The target was endonuclease III from Chloroflexota, with the sequence: MQNSGMSPETIIDRLVAIYGEFEQTPRYNALDELIFTVLTQHTSDLNAERAFDRLRETIPTWEEVMVADQKLIADAIFHGGMSNQKSKRIKDILADILDRRGALEIDFLREYSLDDAREWLIELPGVGPKTAAVVMSFALGMPAFPVDTHIHRVSKRLGLIDEKTTADAAHGIMESKVRPELRFQLHMQLITHGRQICKARRPLCGECALSEDCPSSTV

The starting design was a 68-residue minibinder: SKTLPEEIREYIANNNLSPYLESLLLKLVEVYQRFEEKNKGEEGFEQKLERFSNELRKIAEEFIKRYQ

Predicted complex (target, then binder):
Amino acid sequence: MQNSGMSPETIIDRLVAIYGEFEQTPRYNALDELIFTVLTQHTSDLNAERAFDRLRETIPTWEEVMVADQKLIADAIFHGGMSNQKSKRIKDILADILDRRGALEIDFLREYSLDDAREWLIELPGVGPKTAAVVMSFALGMPAFPVDTHIHRVSKRLGLIDEKTTADAAHGIMESKVRPELRFQLHMQLITHGRQICKARRPLCGECALSEDCPSSTV
Amino acid sequence: SKTLPEEIREYIANNNLSPYLESLLLKLVEVYQRFEEKNKGEEGFEQKLERFSNELRKIAEEFIKRYQ
């Protein structure tokens, strides 16, 4: 296969000069991150944060959330939208974790291979490849490569994935292309770049450090 | 030896609990019953149920400690 774009290493080298190095600092433990990521579905991060904070203030332990009336949970997470669906999903996830592990914790996944941890997480109700990758990367310190809408767009434009590659399929492809120790840095660079420069509607290719070698460059 | 539901109901009967704490403990009985129904007839059922019951006892103790 002919190389139609830059290697991940070249992209990292150029973007580190612009955005600096990113260090992983977990905001939540793994179970908190899993539930928070459910709350981010189909809403803004700000609304998910409001929903999560109110849930934790209203019902302070996951054991209590698991046994709470669904309406109480739904009311607490109202700002995150889809509160009836999300409240049921949260209870189902917690019950499934308790059933399989005998405790409401998932930190044991750090000892699993990446593929085994992903498989374990995806079996949870309503947990897909993106949610699993986020928990593994951000909370468990594992070398997963989460793919959001920014990364999906920028990776396609850079030629790292084909135009027809779905966001779900991109998780495995990016993992195959990017060495484990570089995955978090590139993930953060591509999100930052997609937000600031390689925008959905009017990419700022005139200001892009990658434009000379980008197959999608408008300049 | 008493089942977890029997232990919880006895505790509720012998103590003057807040309505909230009582509701939490009764919900654990529901969790036990769903697990029992889901797993009845499977290999190792009694051992699995005892392990699960012990985890629910720990949760019940945490509820009591927090709310009694």

The site combined two helical stretches of the target, one bearing Glu63, Glu64 and Val67 and the other Leu98 and Asp99, with Gly102 in an adjoining loop. The binder faced this mixture of acidic and nonpolar groups with its second and third helices. All structures and outcomes described here were computed, and no affinity measurement supports them. Each step was compared with the reference, the best design up to that point.

## Step 1: Phe35Tyr/Phe63Glu

Binder Phe35, in helix 2, grazed target Asp99, while Phe63, in helix 3, lay against target Glu63 and Glu64. The variant scored far below the starting design, which remained the reference, and could not be placed reliably. A carboxylate beside two target glutamates was the likelier cause, although the substitutions were not separated.

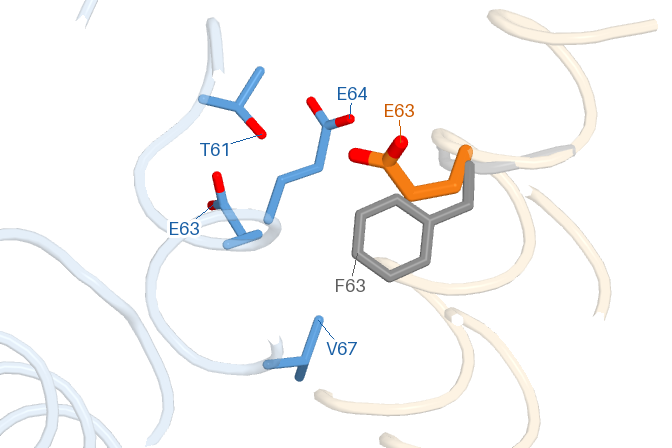
Phe63Glu laid onto the earlier pose, with the old side chain gray, the new one orange, and target Thr61, Glu63, Glu64 and Val67 blue. In every panel, a dashed line is a polar contact in that particular model; only those that persist from model to model count as bonds in the text.

## Step 2: Leu28Lys/Arg66Asn

Leu28, in binder helix 2, lightly touched target Val67, and Arg66, in helix 3, skirted target Pro60, Thr61 and Glu64. Predicted affinity was much lower, and the pair was dropped. No dependable pose emerged, but a lysine may have been costly to bury beside the nonpolar valine.

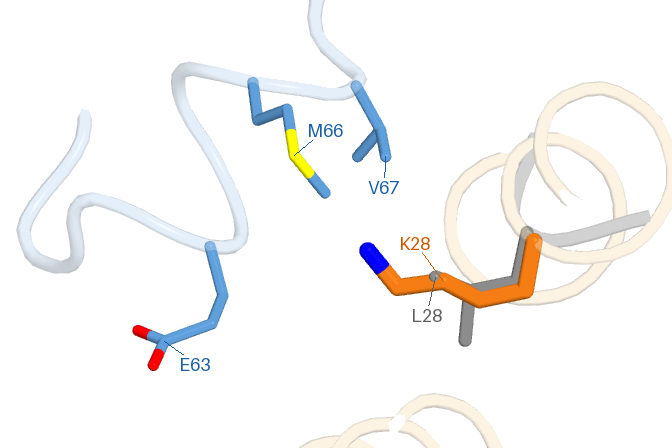
Leu28Lys laid onto the earlier pose, with target Glu63, Met66 and Val67.

## Step 3: Lys27Arg/Tyr67Lys

Binder Lys27, in helix 2, rested on target Val67 and formed a salt bridge with target Asp69. Tyr67, near the end of helix 3, lay against target Glu64 and hydrogen-bonded to it. The variant scored below the reference and was not kept. Its placement was uncertain. Since arginine preserves the charge of lysine, loss of the tyrosine seemed the more probable cause.

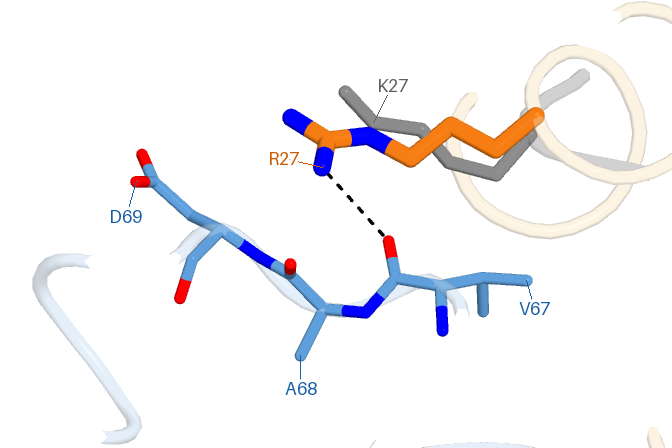
Lys27Arg beside target Val67, Ala68 and Asp69.

## Step 4: Pro19Glu/Glu22Lys

Neither Pro19 nor Glu22, both in binder helix 2, had a persistent contact with the target. The substitutions were predicted to be harmless but offered no gain, so the reference stood. The new residues also stayed clear of the target, which probably explained the indifference to their charges.

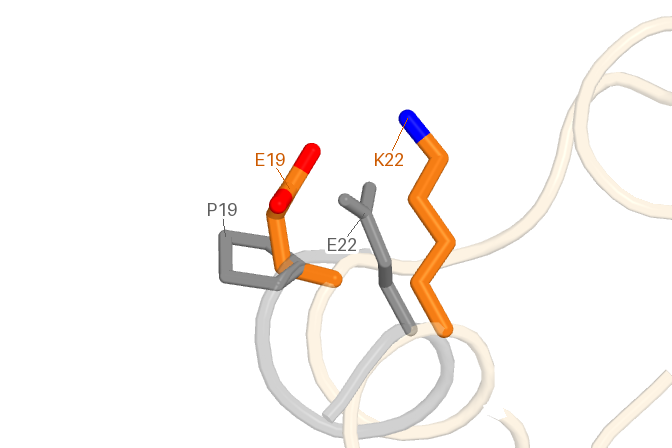
Pro19Glu/Glu22Lys, with no target residue near enough to be drawn.

## Step 5: Asn39His/Glu55Ile

Asn39, in binder helix 2, had no regular partner, while Glu55, in helix 3, lay against target Gly102. This variant scored far above the reference and replaced it.

His39 now touched and hydrogen-bonded to target Asp99, and Ile55 kept the contact with target Gly102. Binder Tyr20 settled against target Glu64, while Lys27 lost its salt bridge. The new hydrogen bond and the removal of a negative charge facing an acidic surface may both have contributed.

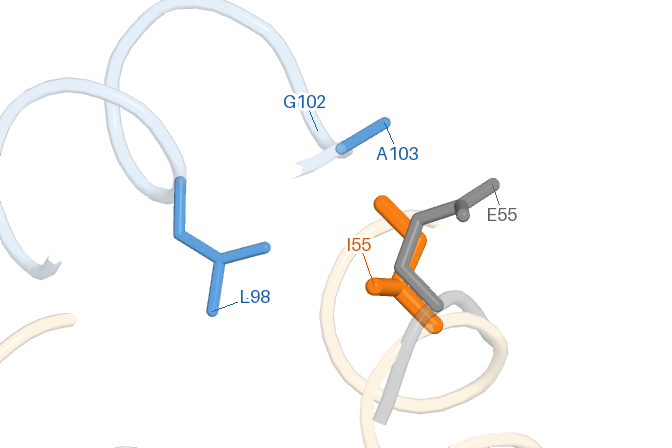
Glu55Ile beside target Leu98, Gly102 and Ala103.

## Step 6: Lys27Phe/Phe35Arg/Leu56Tyr

In the new reference, binder Lys27 met target Val67, Phe35 met target Asp99, and Leu56, in helix 3, brushed target Leu98. The combination was predicted to be very harmful and was discarded.

Phe27 kept the valine contact, Arg35 formed a salt bridge with target Asp99, and Tyr56 pressed on target Leu98. However, binder Phe52 lost that leucine, and Tyr20 its packing against target Glu64. The bulky Tyr56 may have displaced Phe52, though the contacts did not clearly account for so large a decline.

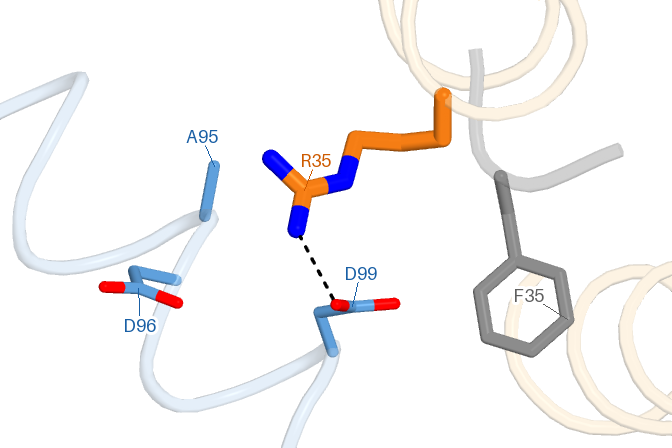
Phe35Arg beside target Ala95, Asp96 and Asp99.

## Step 7: Phe63Ile/Tyr67Phe

Binder Phe63 covered target Glu63, Glu64 and Val67, and Tyr67 hydrogen-bonded to target Glu64. The pair scored far below the reference and was rejected. No pose could be trusted, which suggested that hydrophobicity alone was insufficient here: the broad ring at position 63, the hydroxyl at position 67, or both appeared to matter.

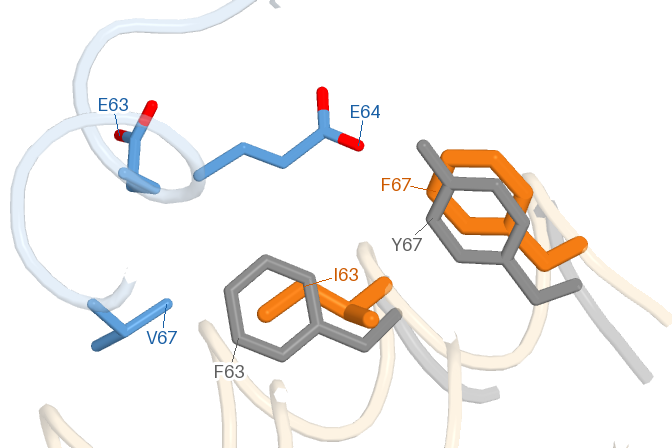
Phe63Ile/Tyr67Phe beside target Glu63, Glu64 and Val67.

## Step 8: Leu28Lys/Ile59Lys

Binder Leu28 grazed target Val67, and Ile59, in helix 3, rested against target Glu63. With both lysines, predicted affinity was far lower, and the reference was retained. The complex was poorly defined. Despite the acidity of the site, these positions were probably too enclosed for charged groups to stay hydrated.

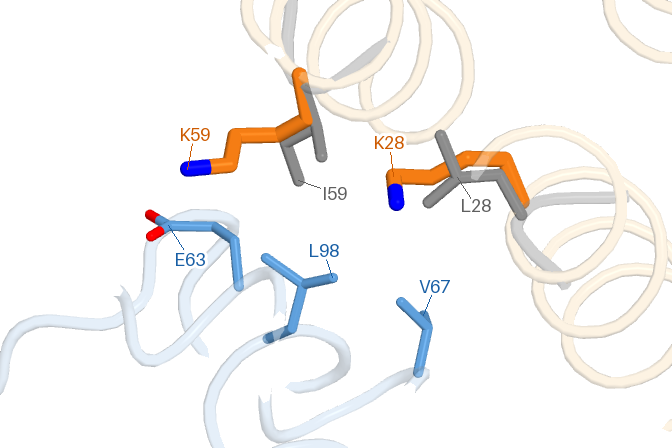
Leu28Lys/Ile59Lys laid onto the earlier pose, with target Glu63, Val67 and Leu98.

## Step 9: Leu24Phe/Val31Asp

In binder helix 2, Leu24 lay against target Glu64 and Val31 just reached target Val67. The substitutions were predicted to be strongly harmful and were not adopted. With no reliable pose, crowding by the ring and an aspartate facing a nonpolar patch were both plausible causes.

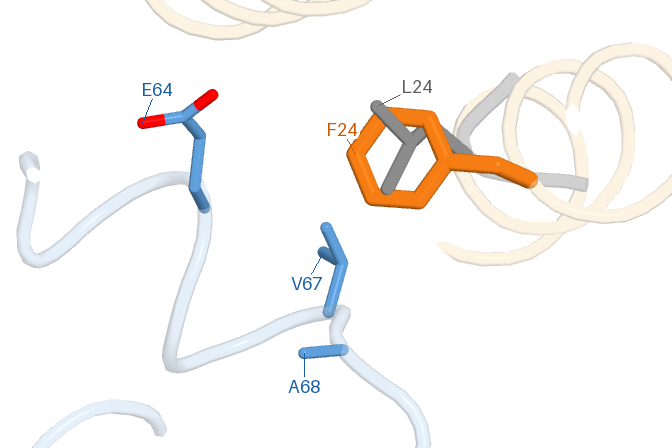
Leu24Phe beside target Glu64, Val67 and Ala68.

## Step 10: Leu24Val/Tyr67Asp

Binder Leu24 and Tyr67 both contacted target Glu64, the tyrosine also through a hydrogen bond. The variant scored far below the reference and was set aside.

Val24 met target Val67 instead, and Asp67 had no lasting partner. Binder Ile59 lost target Glu63, and new contacts through Leu28, Arg34 and Phe52 did not compensate. The binder had apparently lost much of its hold on target Glu64, which an aspartate would also tend to repel.

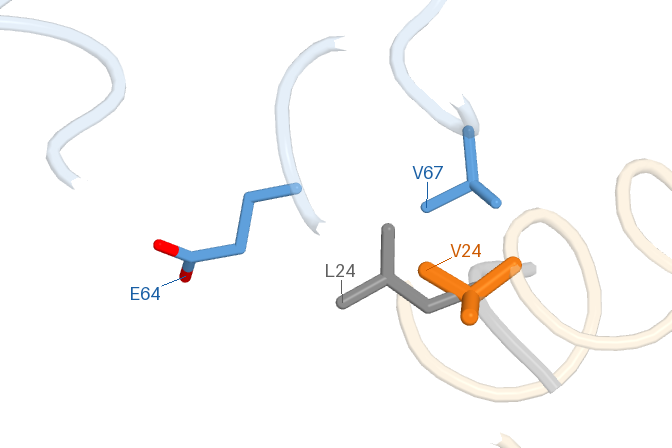
Leu24Val beside target Glu64 and Val67.

## Step 11: Lys27Tyr/Leu28Val

Binder Lys27 leaned on target Val67, which Leu28 only brushed. Predicted affinity was essentially unchanged, and the reference stayed.

Tyr27 spread across target Val67, Ala68 and Asp69, while Val28 remained marginal. Binder Arg34 and Lys38 gained salt bridges with target Asp92 and Asp96, respectively. Why these added contacts brought no benefit was not evident.

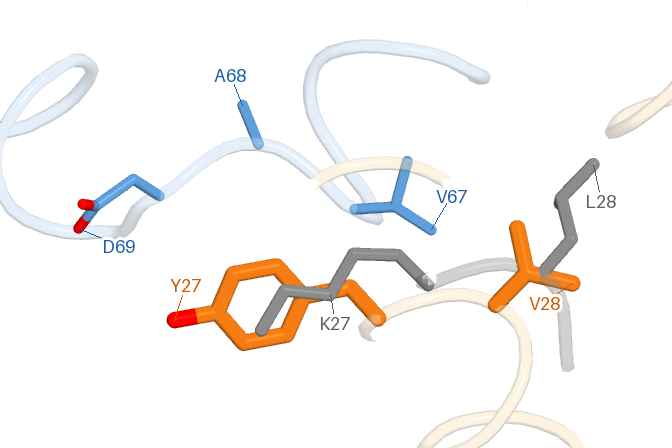
Lys27Tyr/Leu28Val beside target Val67, Ala68 and Asp69.

## Step 12: Leu24Val/Lys38Met

Binder Leu24 abutted target Glu64, and Lys38, further along helix 2, formed a salt bridge with target Asp99. Predicted affinity was much lower, and neither substitution was kept. The binder could not be positioned with confidence. Methionine cannot form the salt bridge, but the recurrence of Leu24Val from step 10 also cast suspicion on valine, which is shorter than leucine and less suited to helices.

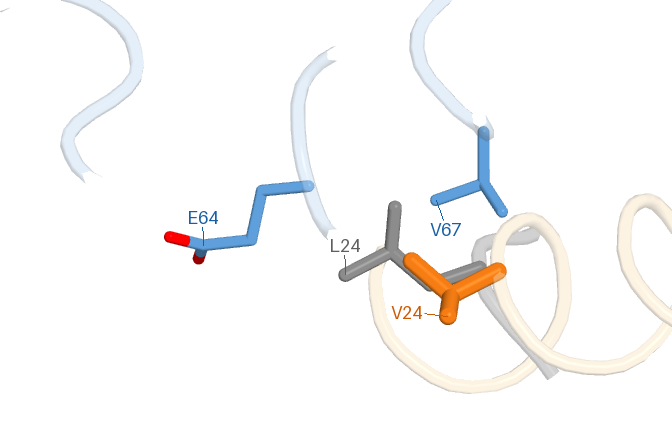
Leu24Val with target Glu64 and Val67.

## Step 13: Leu28Met/Ile55Lys/Ile59Thr

Binder Leu28 skimmed target Val67, while Ile55 and Ile59 rested on target Gly102 and Glu63, respectively. The variant scored far below the reference and went no further.

Each new residue kept its predecessor's partner, but the pose shifted, so the individual contacts explained little. One possibility was that polar threonine, like lysine in step 8, suited position 59 poorly.

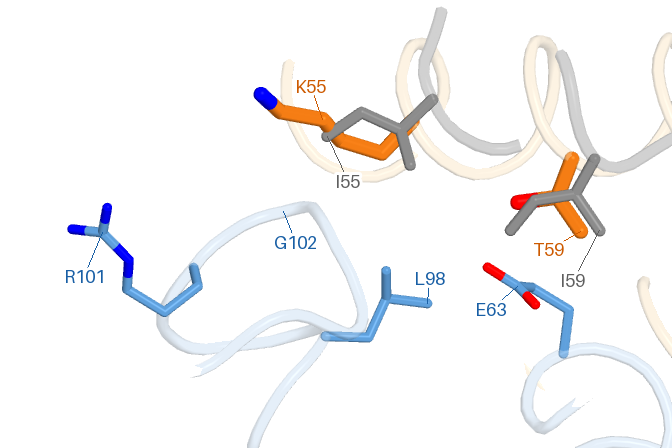
Ile55Lys/Ile59Thr beside target Glu63, Leu98, Arg101 and Gly102.

## Step 14: Lys27Gly/His39Lys

Binder Lys27 lay against target Val67, and His39 touched and hydrogen-bonded to target Asp99. The pair was predicted to be helpful, and the variant became the reference.

Lys39 formed a salt bridge with target Asp99. Gly27 scarcely reached target Val67, but binder Leu28 now sat against it. Binder Arg34 paired with target Asp92, while Tyr20 lost its packing against target Glu64. Better charge pairing may have been responsible, or the smaller residue at position 27 may have let helix 2 settle differently.

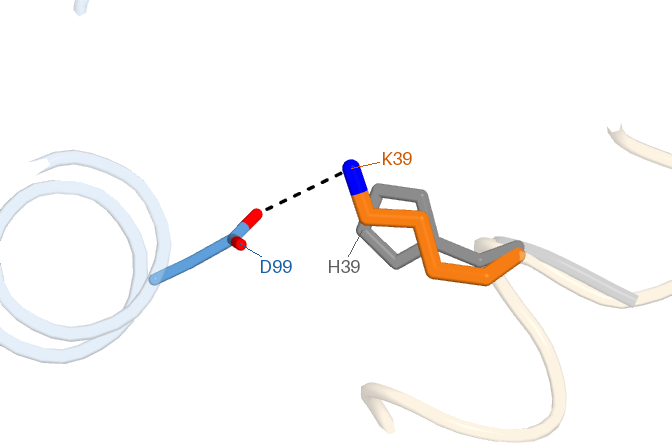
His39Lys beside target Asp99, with the old binder laid onto the new pose.

## Step 15: Tyr20Lys/Leu28Ser/Ile59Val

Tyr20, in binder helix 2, hydrogen-bonded to target Glu64, Leu28 met target Val67, and Ile59 spanned target Glu63 and Leu98. Predicted affinity was higher, and all three substitutions passed into the new reference.

Lys20 formed a salt bridge with target Glu64, and Val59 kept both partners. Ser28 only grazed target Val67, against which binder Val31 now rested, and Lys39 lost its salt bridge. The gain may have come from the new charge pair or from the easier fit of smaller, uncharged residues at positions 28 and 59.

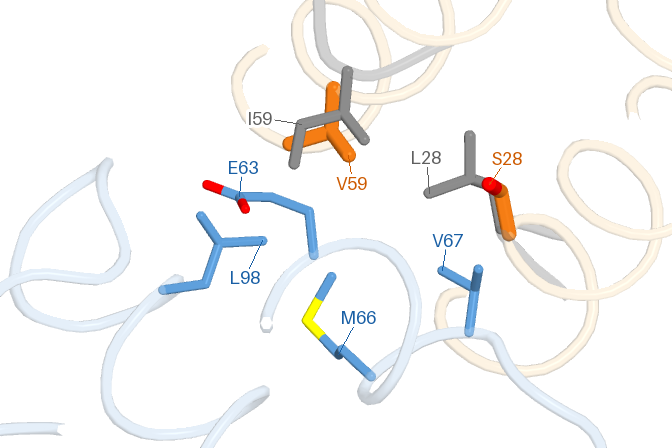
Leu28Ser/Ile59Val beside target Glu63, Met66, Val67 and Leu98.

## Step 16: Arg34Ser/Phe63His/Arg66Asn

Arg34, in binder helix 2, paired with target Asp92 while lying near the like-charged target Lys88. Binder Phe63 covered target Glu63, Glu64 and Val67, and Arg66 brushed target Thr61 and Glu64. The variant scored far below the reference and was dropped.

No credible pose was obtained. Loss of the salt bridge and a more polar ring at position 63 were both possible causes. Every replacement of Phe63 had accompanied a large decline, although none was made alone.

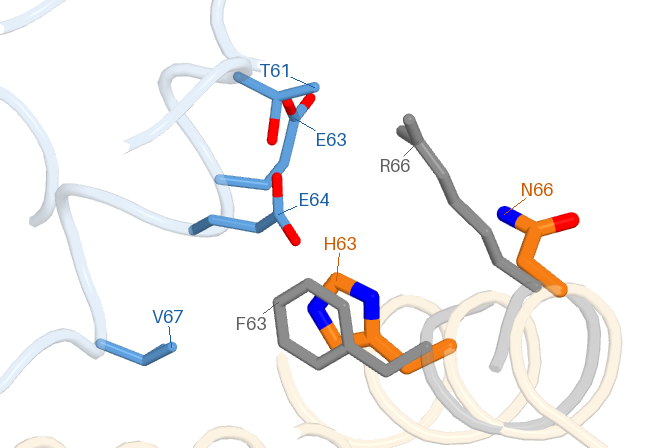
Phe63His/Arg66Asn laid onto the earlier pose, with target Thr61, Glu63, Glu64 and Val67.

## Step 17: Phe35Tyr/Ile55Arg

Binder Phe35 lay against target Asp99, and Ile55 against target Leu98 and Gly102. The variant scored about level with the reference and did not replace it.

Both new residues kept these contacts and added hydrogen bonds to target Asp99, Arg55 through that residue's backbone. The cost of removing water from the polar groups may have offset the new bonds. The tolerance of Tyr35 also pointed to Phe63Glu as the main liability in step 1.

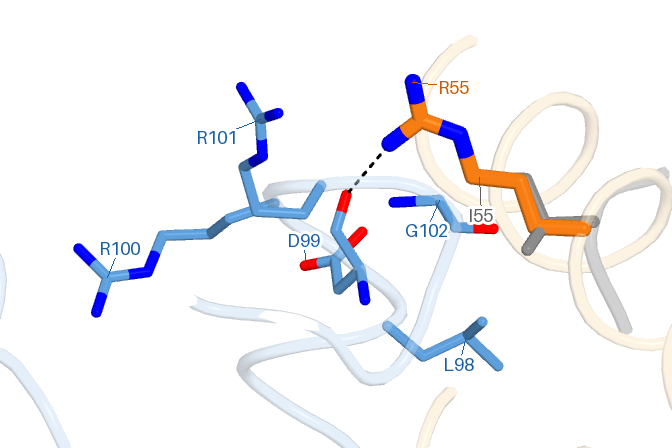
Ile55Arg beside target Leu98, Asp99, Arg100, Arg101 and Gly102.

## The final design

The best design was that of step 15, which scored far above the start and differed from it by Tyr20Lys/Lys27Gly/Leu28Ser/Asn39Lys/Glu55Ile/Ile59Val. Its interface was predicted with confidence, and its sequence was: SKTLPEEIREYIANNNLSPKLESLLLGSVEVYQRFEEKKKGEEGFEQKLERFSNILRKVAEEFIKRYQ

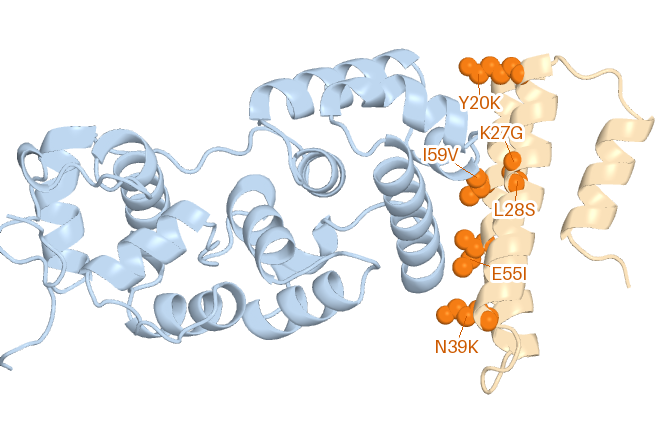
The final complex, with the target pale blue, the binder pale orange, and side chains that differ from the start as orange spheres.

The predictions favored a nonpolar centre on the binder. Leu24, Val31 and Phe63 gathered around target Val67, while Phe52, Ile55 and Val59 covered target Leu98. Leucine at position 24, phenylalanine at 63 and a branched aliphatic residue at 59 were preferred, whereas position 55 also accepted arginine.

Around this centre, they favored cationic or hydrogen-bonding side chains facing the target's acids: Lys20 and Tyr67 at target Glu64, Arg34 and Lys38 at target Asp92, and Arg51 at target Asp99, which an aromatic residue at binder position 35 also covered. Histidine or lysine at position 39 and small residues at 27 and 28 accompanied gains, though always alongside other substitutions.

The predictions disfavored combinations that placed acids at binder positions 31, 63 or 67, put lysine at 28 or 59, or replaced Leu24, Phe63 or Tyr67, even with similar residues.